The target is a polymerase beta nucleotidyltransferase domain-containing protein from Planctomycetota.

Target sequence: MNVVEQVREQITQLCEKYGVKELYLFGSALREDFGPQSDVDMAVVFSRAGIAGSFDQYFDFKMELEQLLGRPVDLVCIGGIRNRVFRQELDQTKRLIYAA

Starting nanobody, numbered sequentially along the chain: QVQLVESGGGLVQAGGSLRLSCAASGFTISGAYLHWYRQAPGKEREWVAAINSSGSSTHYADSVKGRFTISRDNAKNTVYLQMNSLKPEDTAVYYCNVDRRVSDDSFSSYWGQGTQVTVSA

Every structure and binding effect described here was predicted by computation, not measured.

## Mutant 1

N52H and S53K, in CDR2 of the starting design, caused a large predicted loss of binding. The nanobody's Asn52 had hydrogen-bonded to target Asp60, and its Ser53 to target Asp56. Although histidine and lysine might seem good partners for acidic residues, the mutant could not be placed reliably on the target. The larger side chains probably disrupted these short-range bonds. The starting design remained the reference.

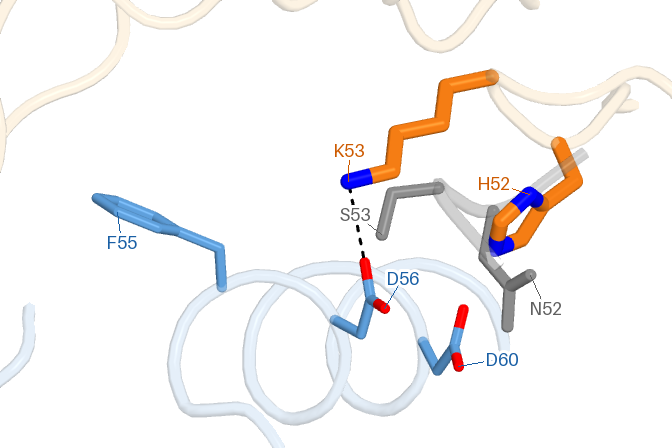
N52H and S53K near target Phe55, Asp56 and Asp60, with old side chains in gray, new ones in orange and target residues in blue. These views use one predicted model apiece and draw its polar contacts as dashes; the text counts only contacts that most of the models share.

## Mutant 2

With A50Q, S54N and H59Y, predicted binding was much weaker. In the reference's CDR2, Ala50 grazed target Met63, Ser54 hydrogen-bonded to target Asp56, and His59 bonded to target Asp60 while resting against Met63. All three replacements were larger, so crowding may explain why no dependable complex emerged, though no single mutation could be blamed.

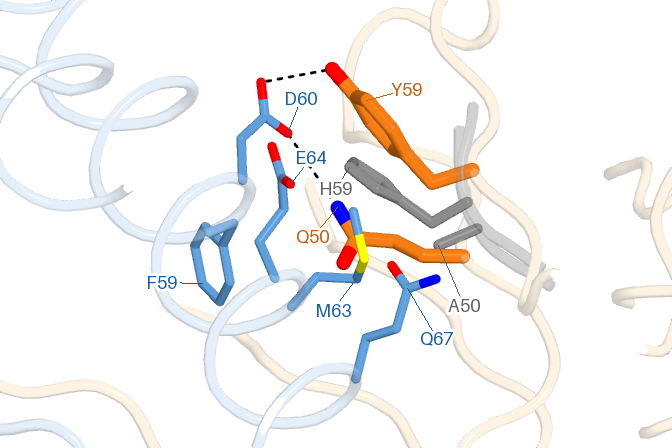
H59Y and A50Q beside target Phe59, Asp60, Met63, Glu64 and Gln67.

## Mutant 3

H35K in CDR1 and S56T in CDR2 were together predicted to be advantageous. The new Lys35 only brushed target Met63, as histidine had, and nanobody position 56 made no lasting target contact as either serine or threonine. These contacts did not explain the gain. Both mutations were carried forward as the new reference.

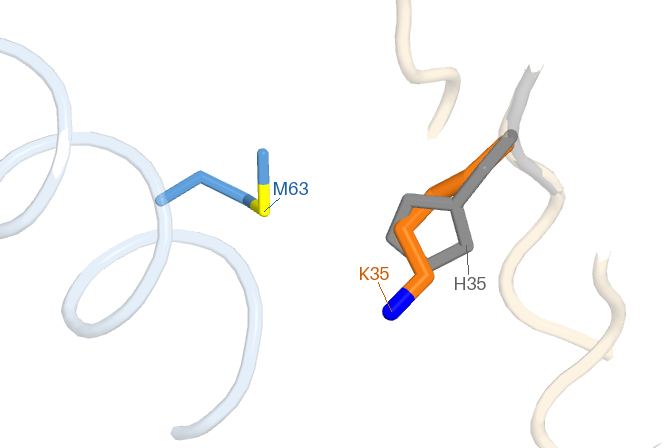
H35K next to target Met63.

## Mutant 4

The CDR3 mutations D99G, R100K and D105Y sharply reduced predicted binding. The nanobody's Asp99 had lain against target Phe59, Arg100 had skimmed target Phe55, and Asp105 had formed a salt bridge with target Arg82. The mutant had no trustworthy placement. Glycine removed a contacting side chain and may have loosened the loop, while tyrosine replaced a charge with a bulky ring; either could have contributed.

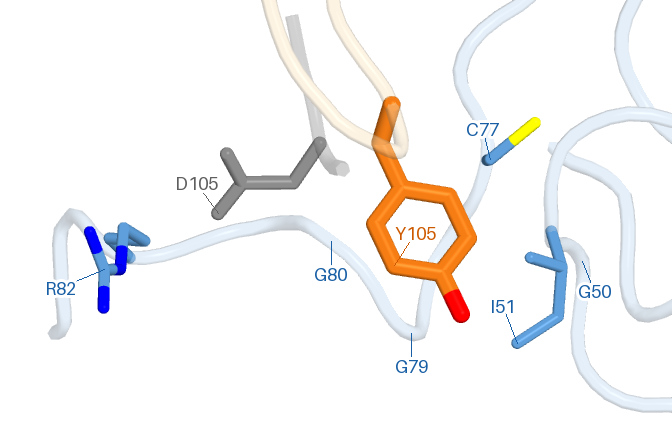
D105Y among target Gly50, Ile51, Cys77, Gly79, Gly80 and Arg82.

## Mutant 5

Y33N and H59D were predicted to be highly damaging. Tyr33 in CDR1 had spread across target Phe55, Phe59, Asp60 and Met63, and both it and the nanobody's His59 had hydrogen-bonded to Asp60. The modelled binding mode became uncertain. Asparagine probably covered the hydrophobic patch poorly, and an aspartate at nanobody position 59 would be expected to repel nearby target Asp60 and Glu64.

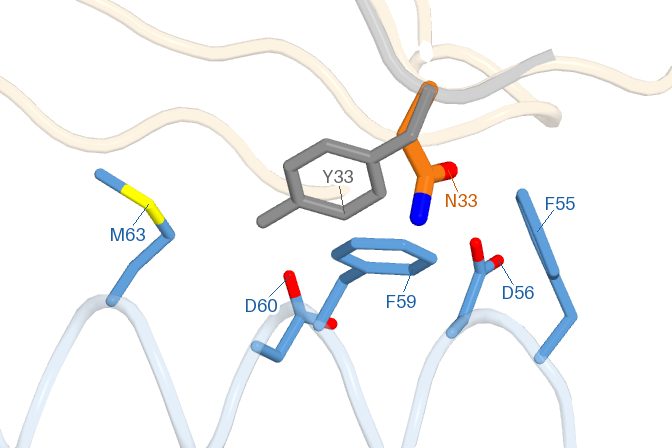
Y33N overlaid on the reference pose, with target Phe55, Asp56, Phe59, Asp60 and Met63.

## Mutant 6

Combining K35Y, A50I and R100L gave a large predicted loss. In the reference, Ala50 sat against target Met63, Lys35 just reached the same residue, and Arg100 lightly touched target Phe55. More hydrophobic side chains might have suited these partners, yet no reliable pose was found. One possibility is that tyrosine and isoleucine together overfilled the space beside Met63.

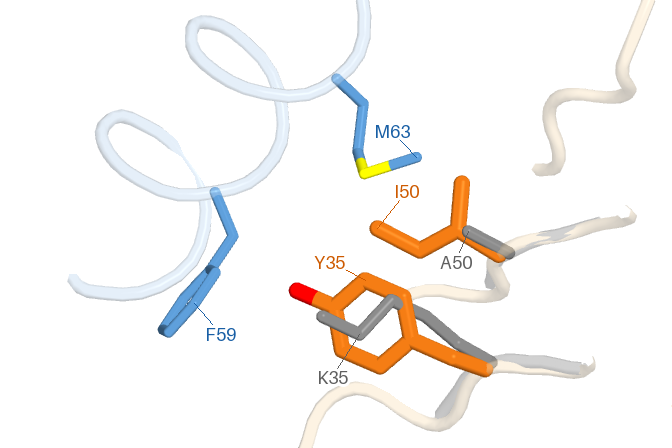
K35Y and A50I overlaid on the reference pose, with target Phe59 and Met63.

## Mutant 7

D99F and D105N left predicted binding essentially unchanged. The nanobody's Phe99 kept the aspartate's contact with target Phe59 and also reached target Phe55, a sensible match of aromatic side chains. Meanwhile, neutral Asn105 gave up the salt bridge to target Arg82 and only grazed it. The effects may have cancelled, or both may have been small. The pair was not adopted at this point.

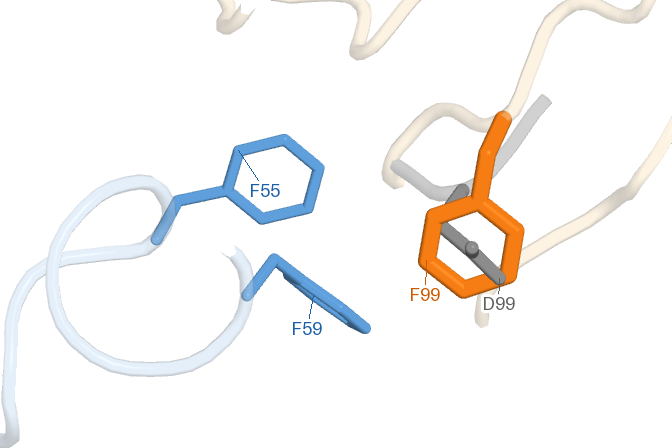
D99F facing target Phe55 and Phe59.

## Mutant 8

Predicted binding was far weaker with K35Y, A50F and D105F. The mutations put rings at nanobody positions 35 and 50, both next to target Met63, and removed Asp105's salt bridge to target Arg82. The mutant found no convincing position on the target. Since mutant 7 had lost that salt bridge without a net predicted cost, added bulk was the likelier cause.

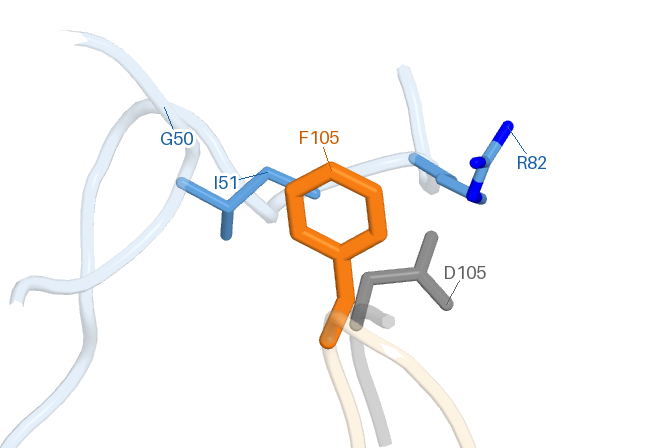
D105F overlaid on the reference pose, with target Gly50, Ile51 and Arg82.

## Mutant 9

S57N and F107Y were predicted to be tolerated, with no clear gain or loss. In CDR2, Ser57 had hardly reached target Asp60, whereas the longer Asn57 lay against it and formed a hydrogen bond. In CDR3, Tyr107 kept phenylalanine's contacts with target Phe55 and Phe59 but lost the one with Tyr58. The added bond may have offset the lost packing. The reference stayed the same.

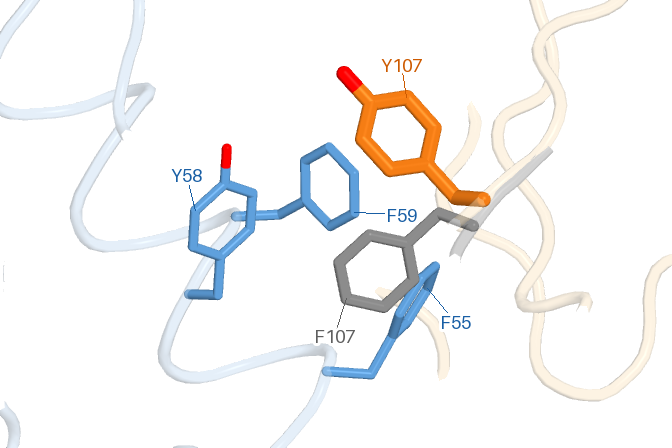
F107Y against target Phe55, Tyr58 and Phe59.

## Mutant 10

Y33I, D99F and D105N produced a large predicted gain. The nanobody's Ile33 kept tyrosine's contacts with target Phe55 and Phe59 but gave up Met63 and the hydrogen bond to Asp60. Phe99 lay against Phe55, where Asp99 had met Phe59. Asn105 traded the Arg82 salt bridge for packing against target Val76 and Cys77, on a strand, and hydrogen bonds to the backbone of Cys77 and Gly80.

Elsewhere, the nanobody's Lys35, Ala50 and His59 all gained contact with target Phe59. Packing was lost between its Trp47 and target Gln67, its Ser53 and target Phe55, and its His59 and target Glu64.

This mutant differed from mutant 7 only by Y33I, so isoleucine made the difference in that background, although it was never tested alone. The compact, branched side chain plausibly let the nanobody close around target Phe59 and brought CDR3 against the strand. All three mutations entered the new reference.

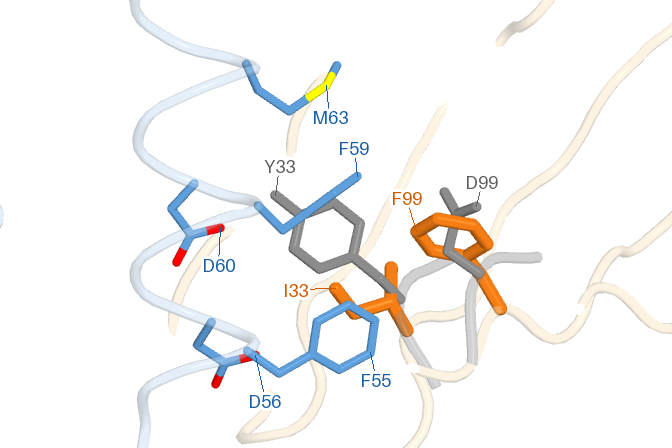
Y33I and D99F with target Phe55, Asp56, Phe59, Asp60 and Met63.

## Mutant 11

For R100K and S109D, both in CDR3, predicted binding was greatly reduced. Lys100 lost arginine's faint contact with target Phe55, and position 109 had no steady partner before or after. However, the nanobody shifted on the target: its Asp104 left target Gly80, and its Asn105 lost both packing and backbone hydrogen bonding with target Cys77. The mutations may have acted indirectly, by altering the shape of CDR3.

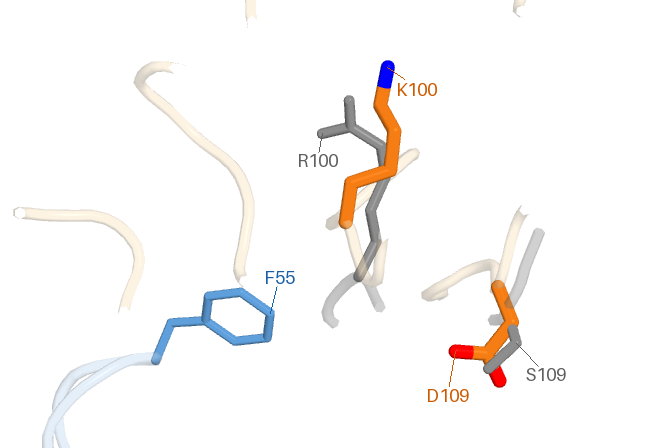
R100K and S109D, with target Phe55.

## Mutant 12

N52H with H59F was predicted to be severely damaging. The nanobody's Asn52 and His59 had both hydrogen-bonded to target Asp60, with His59 also touching target Phe59 and Met63. Phenylalanine could suit those hydrophobic neighbors but cannot donate a side-chain hydrogen bond, and histidine at 52 may have fitted poorly. No dependable pose remained, consistent with Asp60 needing well-placed polar partners.

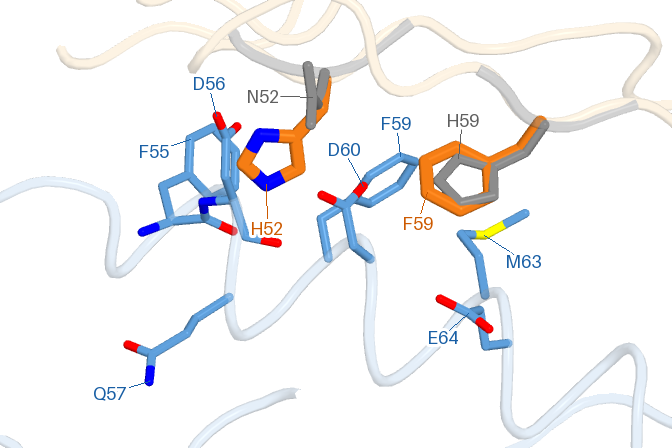
N52H and H59F overlaid on the reference pose, with target residues including Asp56, Phe59, Asp60 and Met63.

## Mutant 13

Predicted binding was weaker with L34P, R100K and S109D. Nanobody positions 34, in CDR1, and 109 had no persistent target contact before or after, and Lys100 brushed target Phe55 as arginine had. The loss was milder than in mutant 11, which lacked only the proline. These contacts explained neither the loss nor its smaller size, but the R100K and S109D pair was again disfavored.

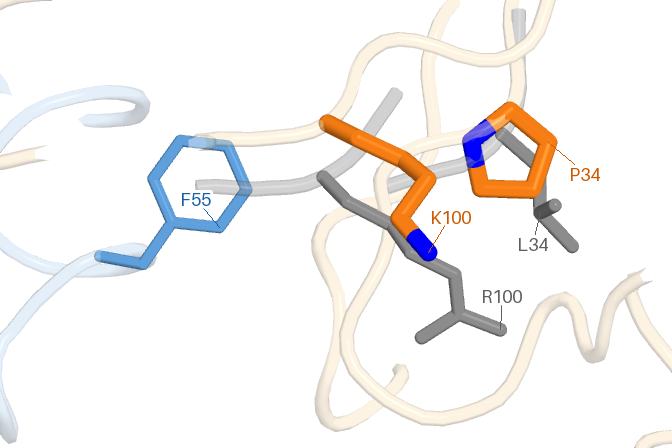
R100K and L34P, with target Phe55.

## Mutant 14

S57F, F99Y and F107L brought a steep predicted loss. The nanobody's Phe99 and Phe107 had both rested on target Phe55, with Phe107 also meeting target Tyr58, while Ser57 sat at the edge of target Asp60. The mutant could not be positioned with confidence. An added hydroxyl at 99 and a lost ring at 107 may have disturbed the aromatic cluster, or phenylalanine at 57 may have crowded Asp60.

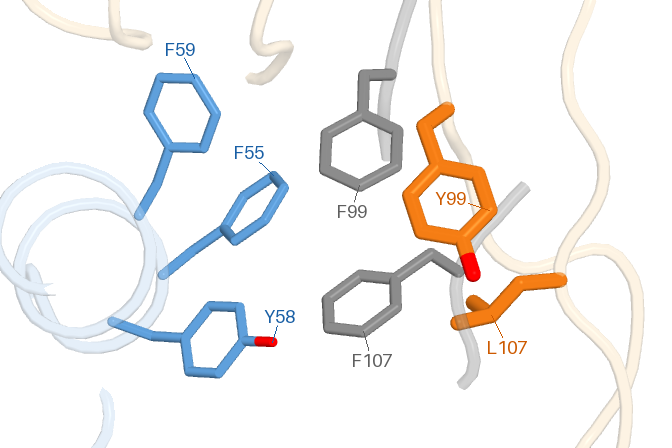
F99Y and F107L overlaid on the reference pose, with target Phe55, Tyr58 and Phe59.

## Mutant 15

I33L and D104H made predicted binding much weaker. The nanobody's Ile33 had fitted against target Phe55 and Phe59, and its Asp104 against target Gly80. No reliable complex was obtained. Leucine is as hydrophobic as isoleucine but branches farther from the backbone, so shape may matter at 33. Equally, histidine at 104 may have upset the CDR3 segment beside Asn105.

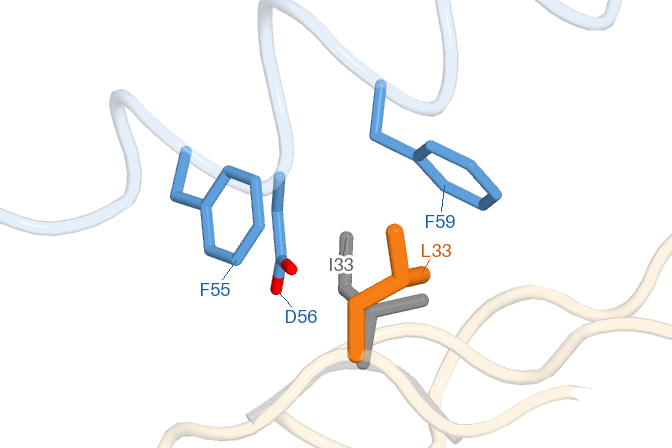
I33L overlaid on the reference pose, with target Phe55, Asp56 and Phe59.

## Mutant 16

With I33Y and A50P, the predicted loss was large. The nanobody's Ile33 and Ala50 had both touched target Phe59, and the mutant had no well-defined pose. Restoring tyrosine probably undid the gain of mutant 10, but mutant 7 had kept its pose with Tyr33. Proline, which restricts the backbone and lacks an amide hydrogen, therefore likely added damage at position 50.

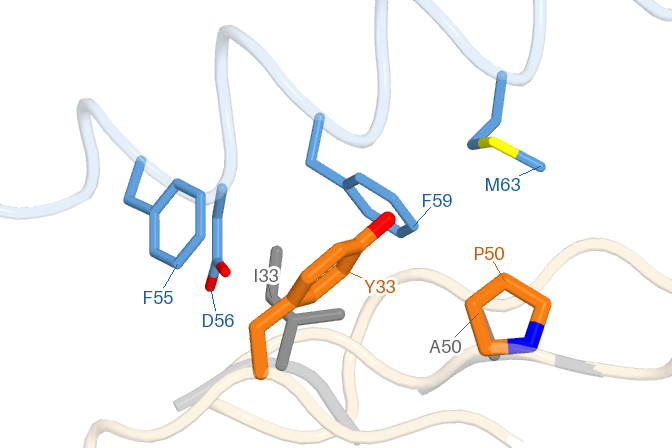
I33Y and A50P overlaid on the reference pose, with target Phe55, Asp56, Phe59 and Met63.

## Final design

The best design was mutant 10, carrying Y33I, H35K, S56T, D99F and D105N. Its interface was modelled with confidence, and its predicted binding was far stronger than that of the starting design.

Final sequence: QVQLVESGGGLVQAGGSLRLSCAASGFTISGAILKWYRQAPGKEREWVAAINSSGTSTHYADSVKGRFTISRDNAKNTVYLQMNSLKPEDTAVYYCNVFRRVSDNSFSSYWGQGTQVTVSA

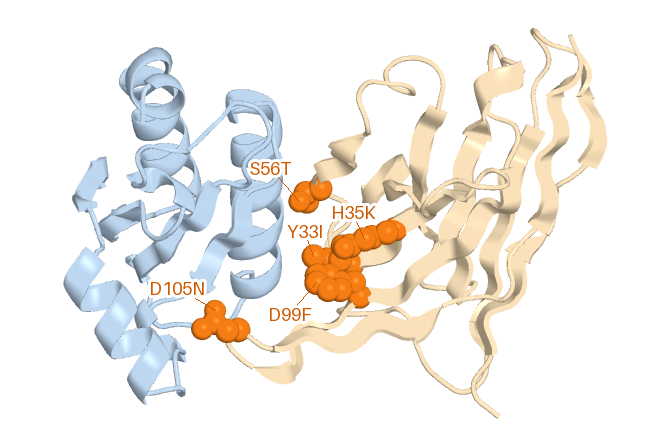
The final complex, with the target in pale blue, the nanobody in pale orange and side chains that differ from the start as orange spheres.

## What the target wants

The predictions favored close hydrophobic packing on the target's helical patch of Phe55, Tyr58, Phe59 and Met63. In the nanobody, compact Ile33 met both phenylalanines, Phe99 and Phe107 covered Phe55, and Phe107 also reached Tyr58. Lys35 and the small Ala50 bordered Phe59, while framework Trp47 rested on Met63.

Target Asp56 and Asp60 were best served by modestly sized hydrogen-bond donors in CDR2: Ser53 and Ser54 for Asp56, and Asn52 and His59 for Asp60. CDR3 added backbone hydrogen bonds, from Arg101 to target Ser54 and from the small, neutral Asn105 to target Cys77 and Gly80, with Asp104 alongside Gly80. The salt bridge to target Arg82 and Tyr33's bond to Asp60 were both dispensable.

The predictions disfavored mutants that replaced those CDR2 donors, enlarged Ala50, put a ring at 105 or combined R100K with S109D. Because these mutations always came in groups, each individual warning is tentative.